# Designing a minibinder against YsnE

Our target is the putative N-acetyltransferase YsnE, from Eubacteriales.

Target sequence: MKIAYEYVKIPNNDFVLLCSLLDEHLNDIVGGEIQRSQYLQYNLTDNIHDIVIAYEIKEGEKIPVGCGSFKRYIPEEGEGNLKETAEIKRMFIKEELRGYGIGKEILSVLENKAKEQAFRKIILETGRPLAAAMKLYMKFGFHIINNYGQYKDMNDSVCMEKKL

Starting minibinder: GSNINFYLEIDKDKKINILRVKGKEVTIDMKKYKTVEERKAHLREQLPDLSDEDFQSVLTFLKVFLQ

Structure prediction before any mutation:
């Protein structure tokens, strides 16, 4: 299996496609668009400027199979501990491509890019039903924290951090 | 900061096969260049037109794969 990684500073069509696949997958888990509308409001790609896209190379074709990104987190009042923090967004690997280390490699690139930009920690939110995602983040060295920002009122959200 | 895009193809052993940056395609024989510092020096020679800032950005992107 041949894998390629692309690092881009602006969302492109491949990233948008993968984000739509992620949204479709989340709709299936969380119970459809009406029940998921709360999450759609917070999953927009605005202000994302650090993006990794993974491709499978088959017969000379480059097929998007996964992505991850980060943006600068803007702390809310009382969140002084989240200054200089990058928020991971839009982590997704197609189910058939999981278990090959692609997610770990995406996270490693994002972490190194966040360090280069002088961020002191990375944070993320994931859903409690997404056990495979939780396993990846725990193995990568994230630990659970109190929910931050918009996730404070979201029952199925689990927030995590890793110090850089 | 650096605003350039990178493309990296790895082989089945997760070694660098092809790097593309700013229209240049670069390869590195990871068996010939055995240390991280030798690999960085080879990449610098192959990308002489990149600014120091852009080259450092390439190295940060490649860090996982240069070992």
């Amino acid at each position: 299996m041949k894998i390629a990684y692309e690092y881009v500073k602006i969302p492109n069509n491949d990233f948008v496609l993968l984000c739509s696949l992620l949204d479709e997958h989340l709709n299936d888990i969380v119970g459809g668009e009406i029940q998921r509308s709360q999450y759609l409001q917070y999953n927009l790609t605005d202000n994302i400027h650090d993006i990794v896209i993974a491709y499978e190379i088959k017969e000379g074709e480059k097929i998007p199979v996964g992505c991850g990104s980060f943006k600068r987190y803007i702390p809310e009042e009382g969140e002084g501990n989240l200054k200089e923090t990058a928020e991971i967004k839009r982590m997704f690997i197609k189910e058939e491509l999981r278990g090959y280390g692609i997610g770990k490699e995406i996270l490693s690139v994002l972490e190194n890019k966040a360090k280069e930009q002088a961020f002191r920690k990375i944070i993320l939110e994931t859903g409690r039903p997404l056990a495979a995602a939780m396993k990846l983040y725990m193995k990568f060295g994230f630990h659970i924290i109190n929910n931050y920002g918009q996730y404070k009122d979201m029952n199925d959200s689990v927030c995590m951090e890793k110090k850089l | 900061g650096s605003n350039i895009n990178f493309y990296l193809e790895i082989d089945k052993d997760k070694k660098i096969n092809i790097l593309r940056v700013k229209g240049k395609e670069v390869t590195i024989d990871m068996k010939k260049y055995k240390t991280v510092e030798e690999r960085k020096a080879h990449l610098r020679e192959q990308l002489p037109d990149l600014s120091d800032e852009d080259f450092q950005s390439v190295l940060t992107f490649l860090k996982v794969f240069l070992q």

Every structure and binding outcome we discuss is computed, and none has been measured.

## The binder's first strand

We begin with F6→I. The binder's F6 makes a backbone hydrogen bond with target Y7 and rests against its side chain. The mutant's predicted association with the target is favored over that of the starting design, so it becomes our incumbent, the design on which we build and against which we compare. Isoleucine keeps both interactions, while the binder's own Y7 picks up target E6 and K62. A few other contacts drop away, but a smaller, non-aromatic side chain may let the paired strands settle better.

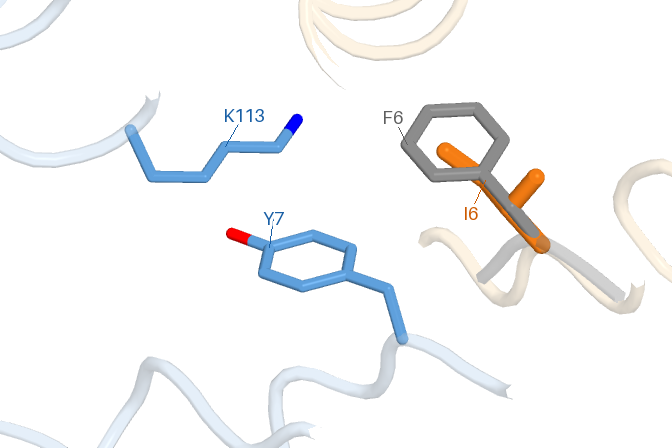
F6→I beside target Y7 and K113, with the old side chain in gray, the new one in orange and target residues in blue. Throughout, dashed lines are the polar contacts of just the one model drawn; the text follows the consensus of the predictions, so the two can differ.

Next door we try Y7→I. The binder's Y7 lies across target A4, E6, Y55 and K62. When this replacement enters the incumbent, predicted binding is greatly weakened. Of those partners, isoleucine retains only E6. The likely lesson is that this broad patch needs the reach and flat face of a ring.

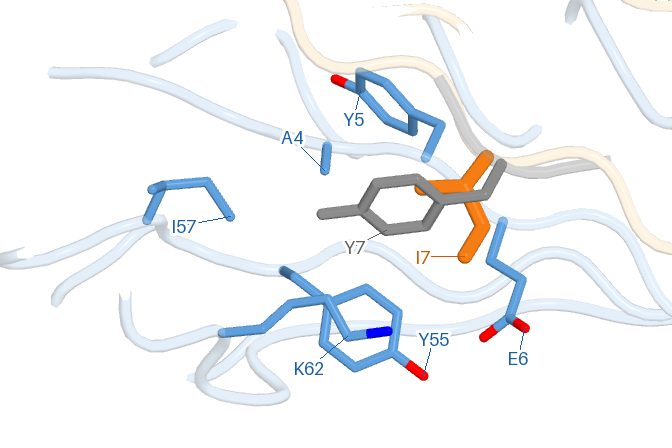
Y7→I with target A4, Y5, E6, Y55, I57 and K62.

Now take L8→E. The binder's L8 meets the target through a backbone hydrogen bond with Y5. The predicted grip of this mutant loosens sharply, and it cannot be placed reliably on the target. Glutamate could make the same backbone bond, so the side chain must matter in some other way. Perhaps leucine supports the binder's hydrophobic core, where a charge would be costly.

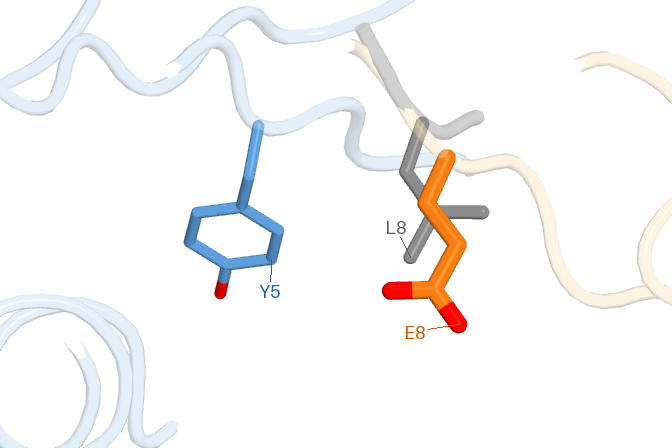
L8→E, laid onto the incumbent's pose, near target Y5.

## The binder's second helix

Moving to the helix, we have F65→N. The binder's F65 sits against Y5 on the target's strand and E105 and V109 on its helix. With asparagine here, predicted binding declines steeply. The new residue finds no lasting partner, and the neighboring V64 lets go of target S108. A short polar group seems unable to fill the space between strand and helix.

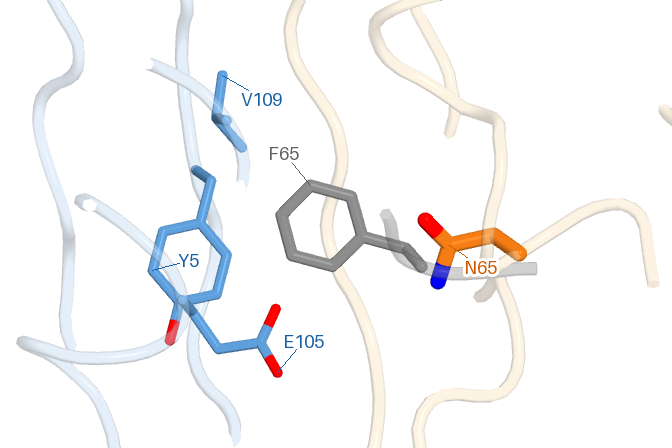
F65→N with target Y5, E105 and V109.

One turn back is F61→Y, where the binder's phenylalanine touches target Y5, Y7 and V109. This replacement strongly destabilizes the modelled complex. The binder shifts, and the tyrosine ends up against target I57 instead. We have added only a hydroxyl, which suggests that the original site has no room or hydrogen-bonding partner for it.

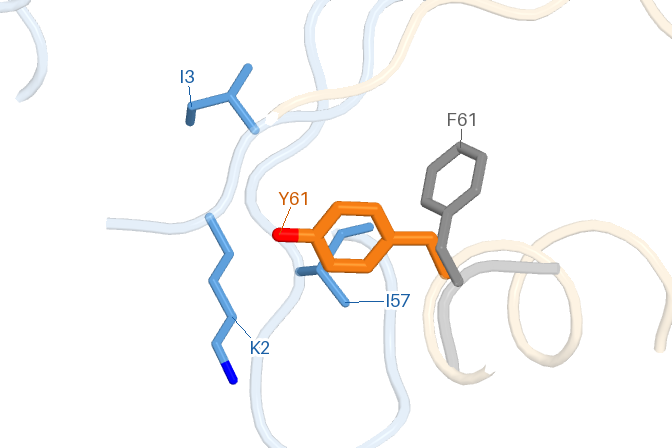
F61→Y with target K2, I3 and I57, the old binder laid onto the new pose.

Another turn back, we try S57→N. The binder's S57 forms backbone hydrogen bonds to target K113 and E116, and its side chain also bonds to K113. Much predicted affinity is lost with this replacement. Only the backbone bond to K113 survives. Asparagine is polar too, so the site probably depends on serine's small size and the placement of its hydroxyl.

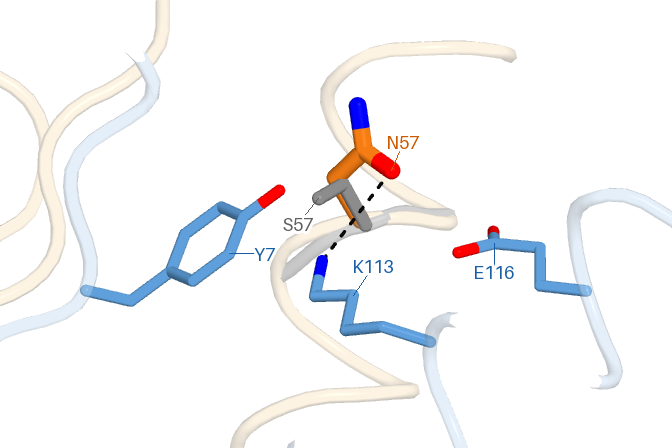
S57→N with target Y7, K113 and E116.

## Where strand and helix meet the target

We return to the binder's L8, with its backbone bond to target Y5, for L8→R. The mutant's predicted association is heavily disfavored relative to the incumbent. Arginine makes a salt bridge with target E6, and its backbone bonds to target Y5 and Y7, but all this happens in a different pose. Both charges have now fared badly here, consistent with leucine holding the strand in its original arrangement.

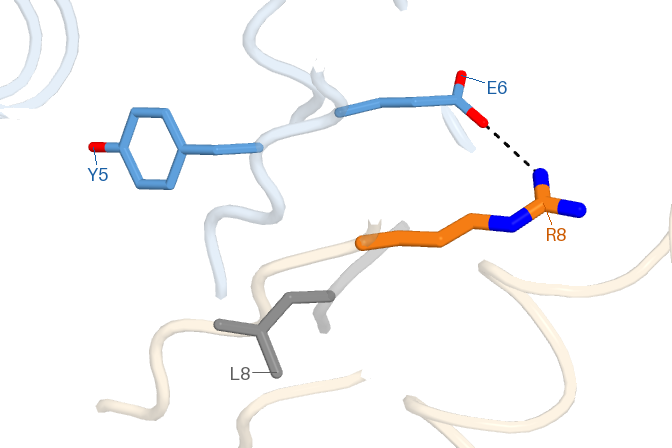
L8→R with target Y5 and E6.

Consider F65→Y, again replacing the binder ring that lies against target Y5, E105 and V109. Binding is predicted to be much weakened. Tyrosine forms a hydrogen bond to E105 but gives up the close packing, and the binder's V64 loses target S108 and V109. Apparently a polar bond is a poor trade for that nonpolar contact.

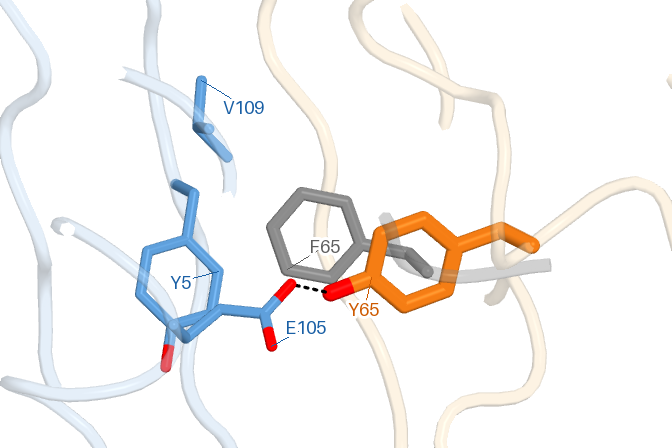
F65→Y with target Y5, E105 and V109.

Back on the strand comes E9→H. The binder's E9 forms a salt bridge with target K2 and leans on A4 and I57. The computed grip loosens drastically, and no dependable bound arrangement emerges. Histidine lacks the negative charge that complements K2, a plausible cause, although its different shape could also contribute.

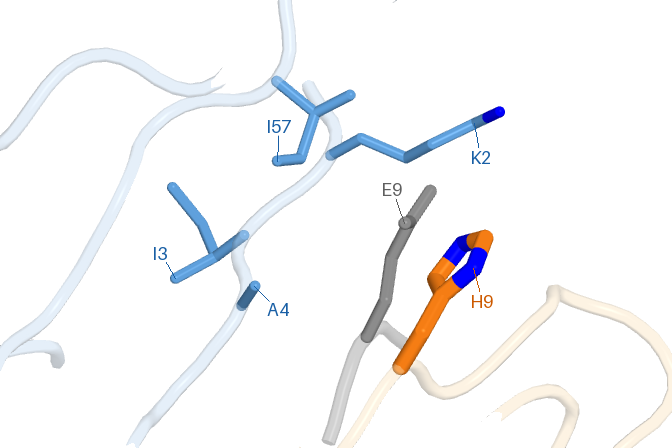
E9→H, laid onto the incumbent's pose, with target K2, I3, A4 and I57.

What about I6→D? The binder's I6 pairs with the backbone of target Y7 and touches its ring. Predicted binding falls a long way, leaving the binder's position uncertain. Aspartate is a poor strand former and puts a charge beside an aromatic surface, and either property could upset the pairing.

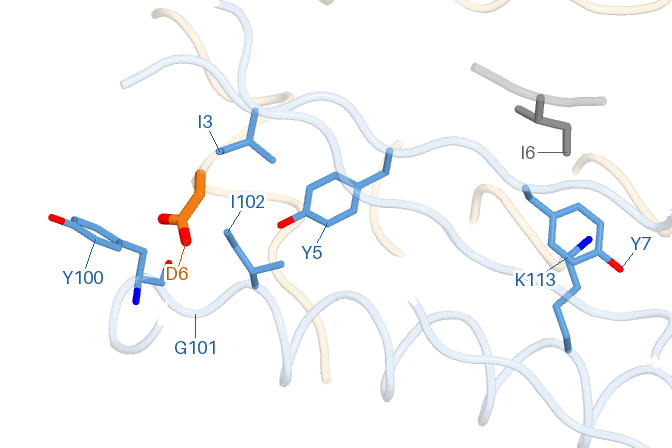
I6→D, laid onto the incumbent's pose, with target residues including Y5, Y7 and K113.

## The end of the helix

Here we try V64→I, where the binder's valine contacts target S108 and V109. The replacement destabilizes the predicted complex. Isoleucine keeps S108 but exchanges V109 for E105, and the binder's S57 loses its backbone bond to target E116. The longer branch may nudge the helix, though the contacts do not establish that.

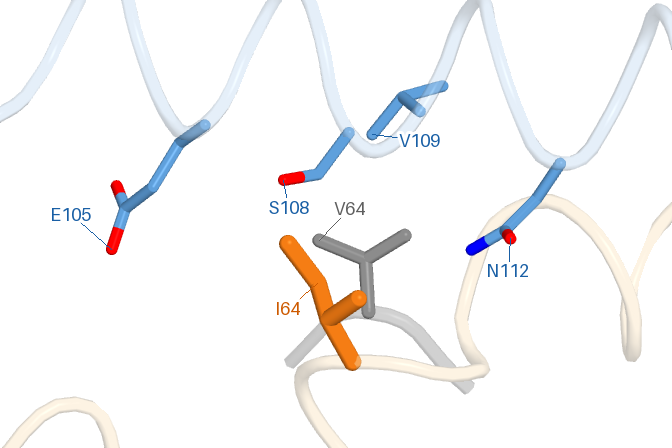
V64→I with target E105, S108, V109 and N112.

Beside it, F65→M replaces the binder's contact with target Y5, E105 and V109. Predicted affinity is neither gained nor lost to any clear degree, and we keep the incumbent. Methionine still reaches Y5 and V109. Set against asparagine and tyrosine, this suggests that nonpolar bulk matters more here than aromaticity.

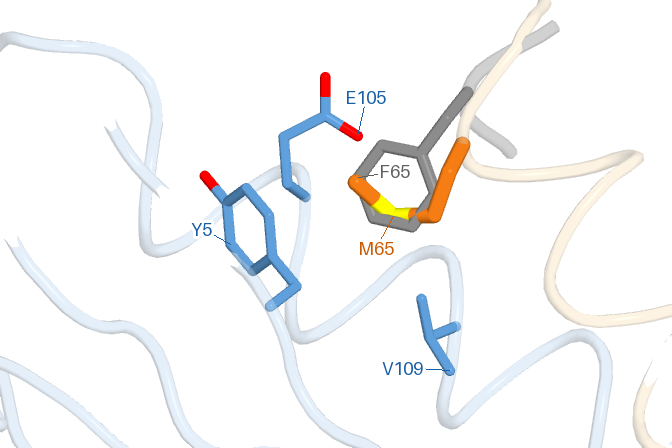
F65→M with target Y5, E105 and V109.

## The loop, the strand and the helix tip

In the loop after the first strand, we try K12→E. The binder's K12 only grazes target M1. This mutant's predicted association is favored over the incumbent's, and we carry it forward. Glutamate lies against M1 and hydrogen-bonds to its backbone, while the binder's N5 regains a bond to the backbone of target K9. An acid may suit this spot better than a base because target K2 and the start of the chain are nearby.

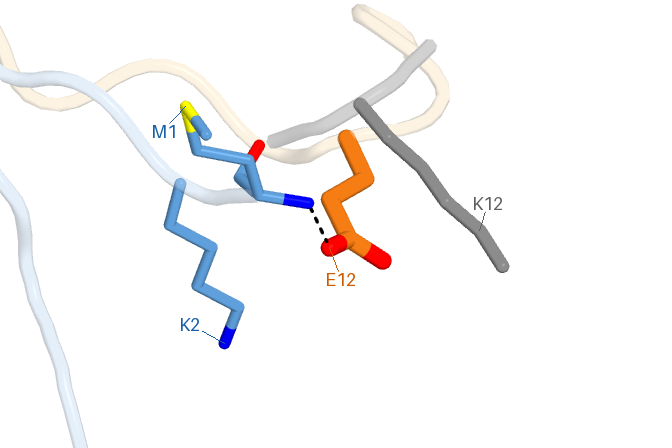
K12→E with target M1 and K2.

With E12 in place, I6→F restores the original residue where the binder's isoleucine meets target Y7. Binding is weakened in the prediction. Phenylalanine keeps the same backbone bond and ring contact, but the binder's Y7 loses target E6, and its E9 loses target A4. This agrees with our earlier comparison and suggests that the ring compromises the fit farther along the strand.

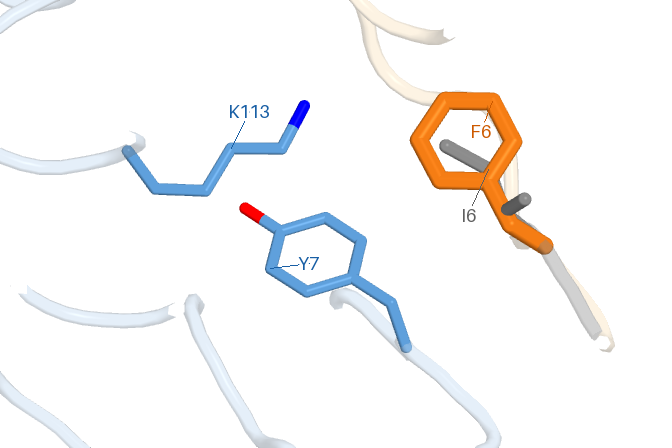
I6→F with target Y7 and K113.

Next, F65→R puts a positive charge where the binder touches target Y5, E105 and V109. The modelled grip loosens severely. Arginine forms a salt bridge with E105 but leaves Y5 and V109. As with tyrosine, engaging the glutamate does not seem to repay the loss of hydrophobic packing.

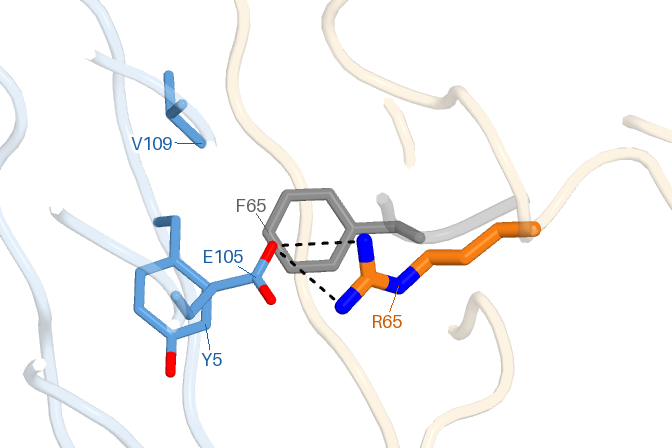
F65→R with target Y5, E105 and V109.

With I6→V, we shorten the binder side chain that rests on target Y7. Predicted binding holds steady, and the incumbent stays. Valine keeps the backbone bond but loses the ring contact, while the binder's K14 gains a salt bridge with target E105. Valine's liking for strands, or that new bridge, may offset the loss.

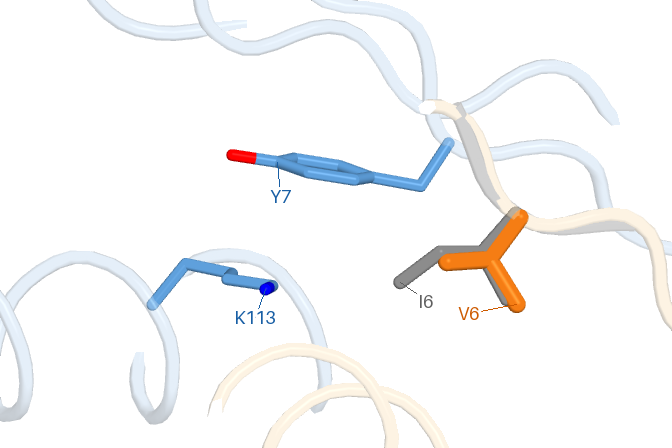
I6→V with target Y7 and K113.

At the same position, I6→M offers an unbranched side chain in place of the binder's isoleucine against target Y7. This stabilizes the predicted complex, and the mutant becomes the incumbent. Methionine keeps both interactions with Y7, and the binder's D11 now touches target K2. E12 loses its hydrogen bond to target M1, so that bond appears dispensable. Methionine's flexibility may ease the fit, but these small contact changes do not really explain the gain.

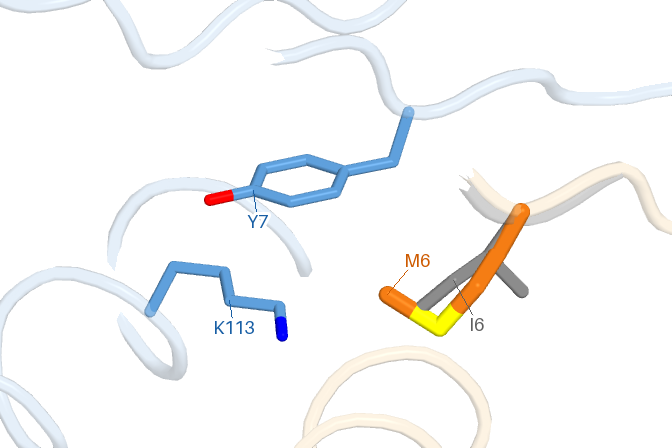
I6→M with target Y7 and K113.

Farther along, we try I10→D. The binder's I10 makes a backbone bond with target I3 and nestles against Y5. Predicted affinity drops sharply, and the mutant has no trustworthy placement on the target. As at position 6, aspartate probably both removes a hydrophobic contact and discourages the strand conformation.

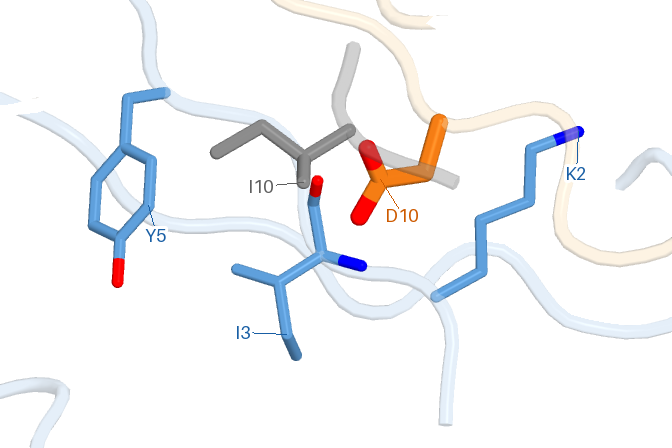
I10→D, laid onto the incumbent's pose, with target K2, I3 and Y5.

On the helix, V64→H replaces a binder valine that now touches only target S108. The mutant's predicted association is on par with the incumbent's, so we do not adopt it. Histidine instead lies against target E105 and hydrogen-bonds to it, perhaps an even exchange. Since histidine is tolerated and isoleucine is not as good, size alone cannot explain this position.

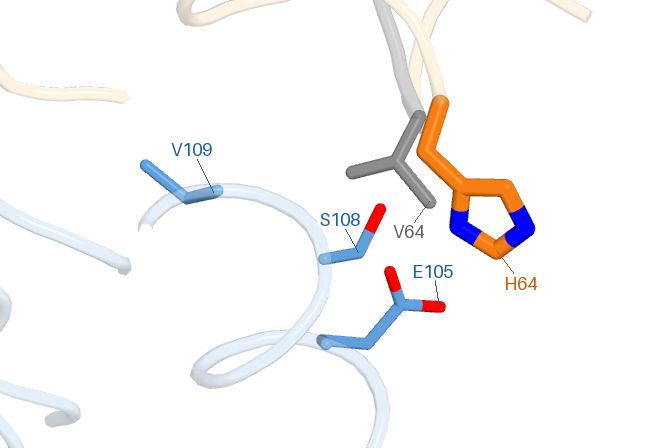
V64→H with target E105, S108 and V109.

## What this target wants

The best design overall carries F6→M/K12→E, having reached methionine by way of isoleucine. It is predicted to bind far better than the starting design, with a confidently modelled interface.

Final minibinder: GSNINMYLEIDEDKKINILRVKGKEVTIDMKKYKTVEERKAHLREQLPDLSDEDFQSVLTFLKVFLQ

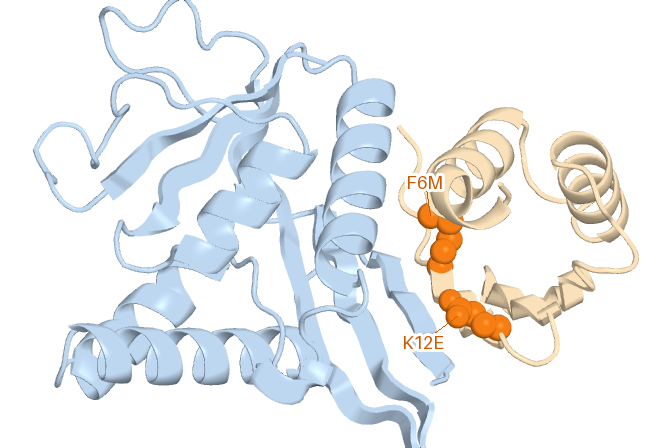
The whole final complex, with the target in pale blue, the binder in pale orange and side chains that differ from the start as orange spheres.

The predictions favor a binder strand whose positions 6, 8 and 10 pair with the backbone of target Y7, Y5 and I3. These positions prefer hydrophobic side chains: methionine does best among those tried at 6, with leucine at 8 and isoleucine at 10. Between them, the binder's tyrosine at 7 covers target A4, E6 and K62, and its glutamate at 9 complements target K2. In the loop, glutamate is favored over lysine at 12.

On the binder's helix, the predictions favor phenylalanine at 61 and phenylalanine or methionine at 65, against target Y5 and V109. Position 57 prefers a small serine beside target K113, and 64 accepts valine or histidine more readily than isoleucine. The binder's T60 touches target N112, K113 and E116, but no mutant tests it.

The predictions argue against charges at the strand's hydrophobic positions, against a hydroxyl on either helix phenylalanine, and against giving up the packing at 65 for a hydrogen bond or salt bridge to target E105.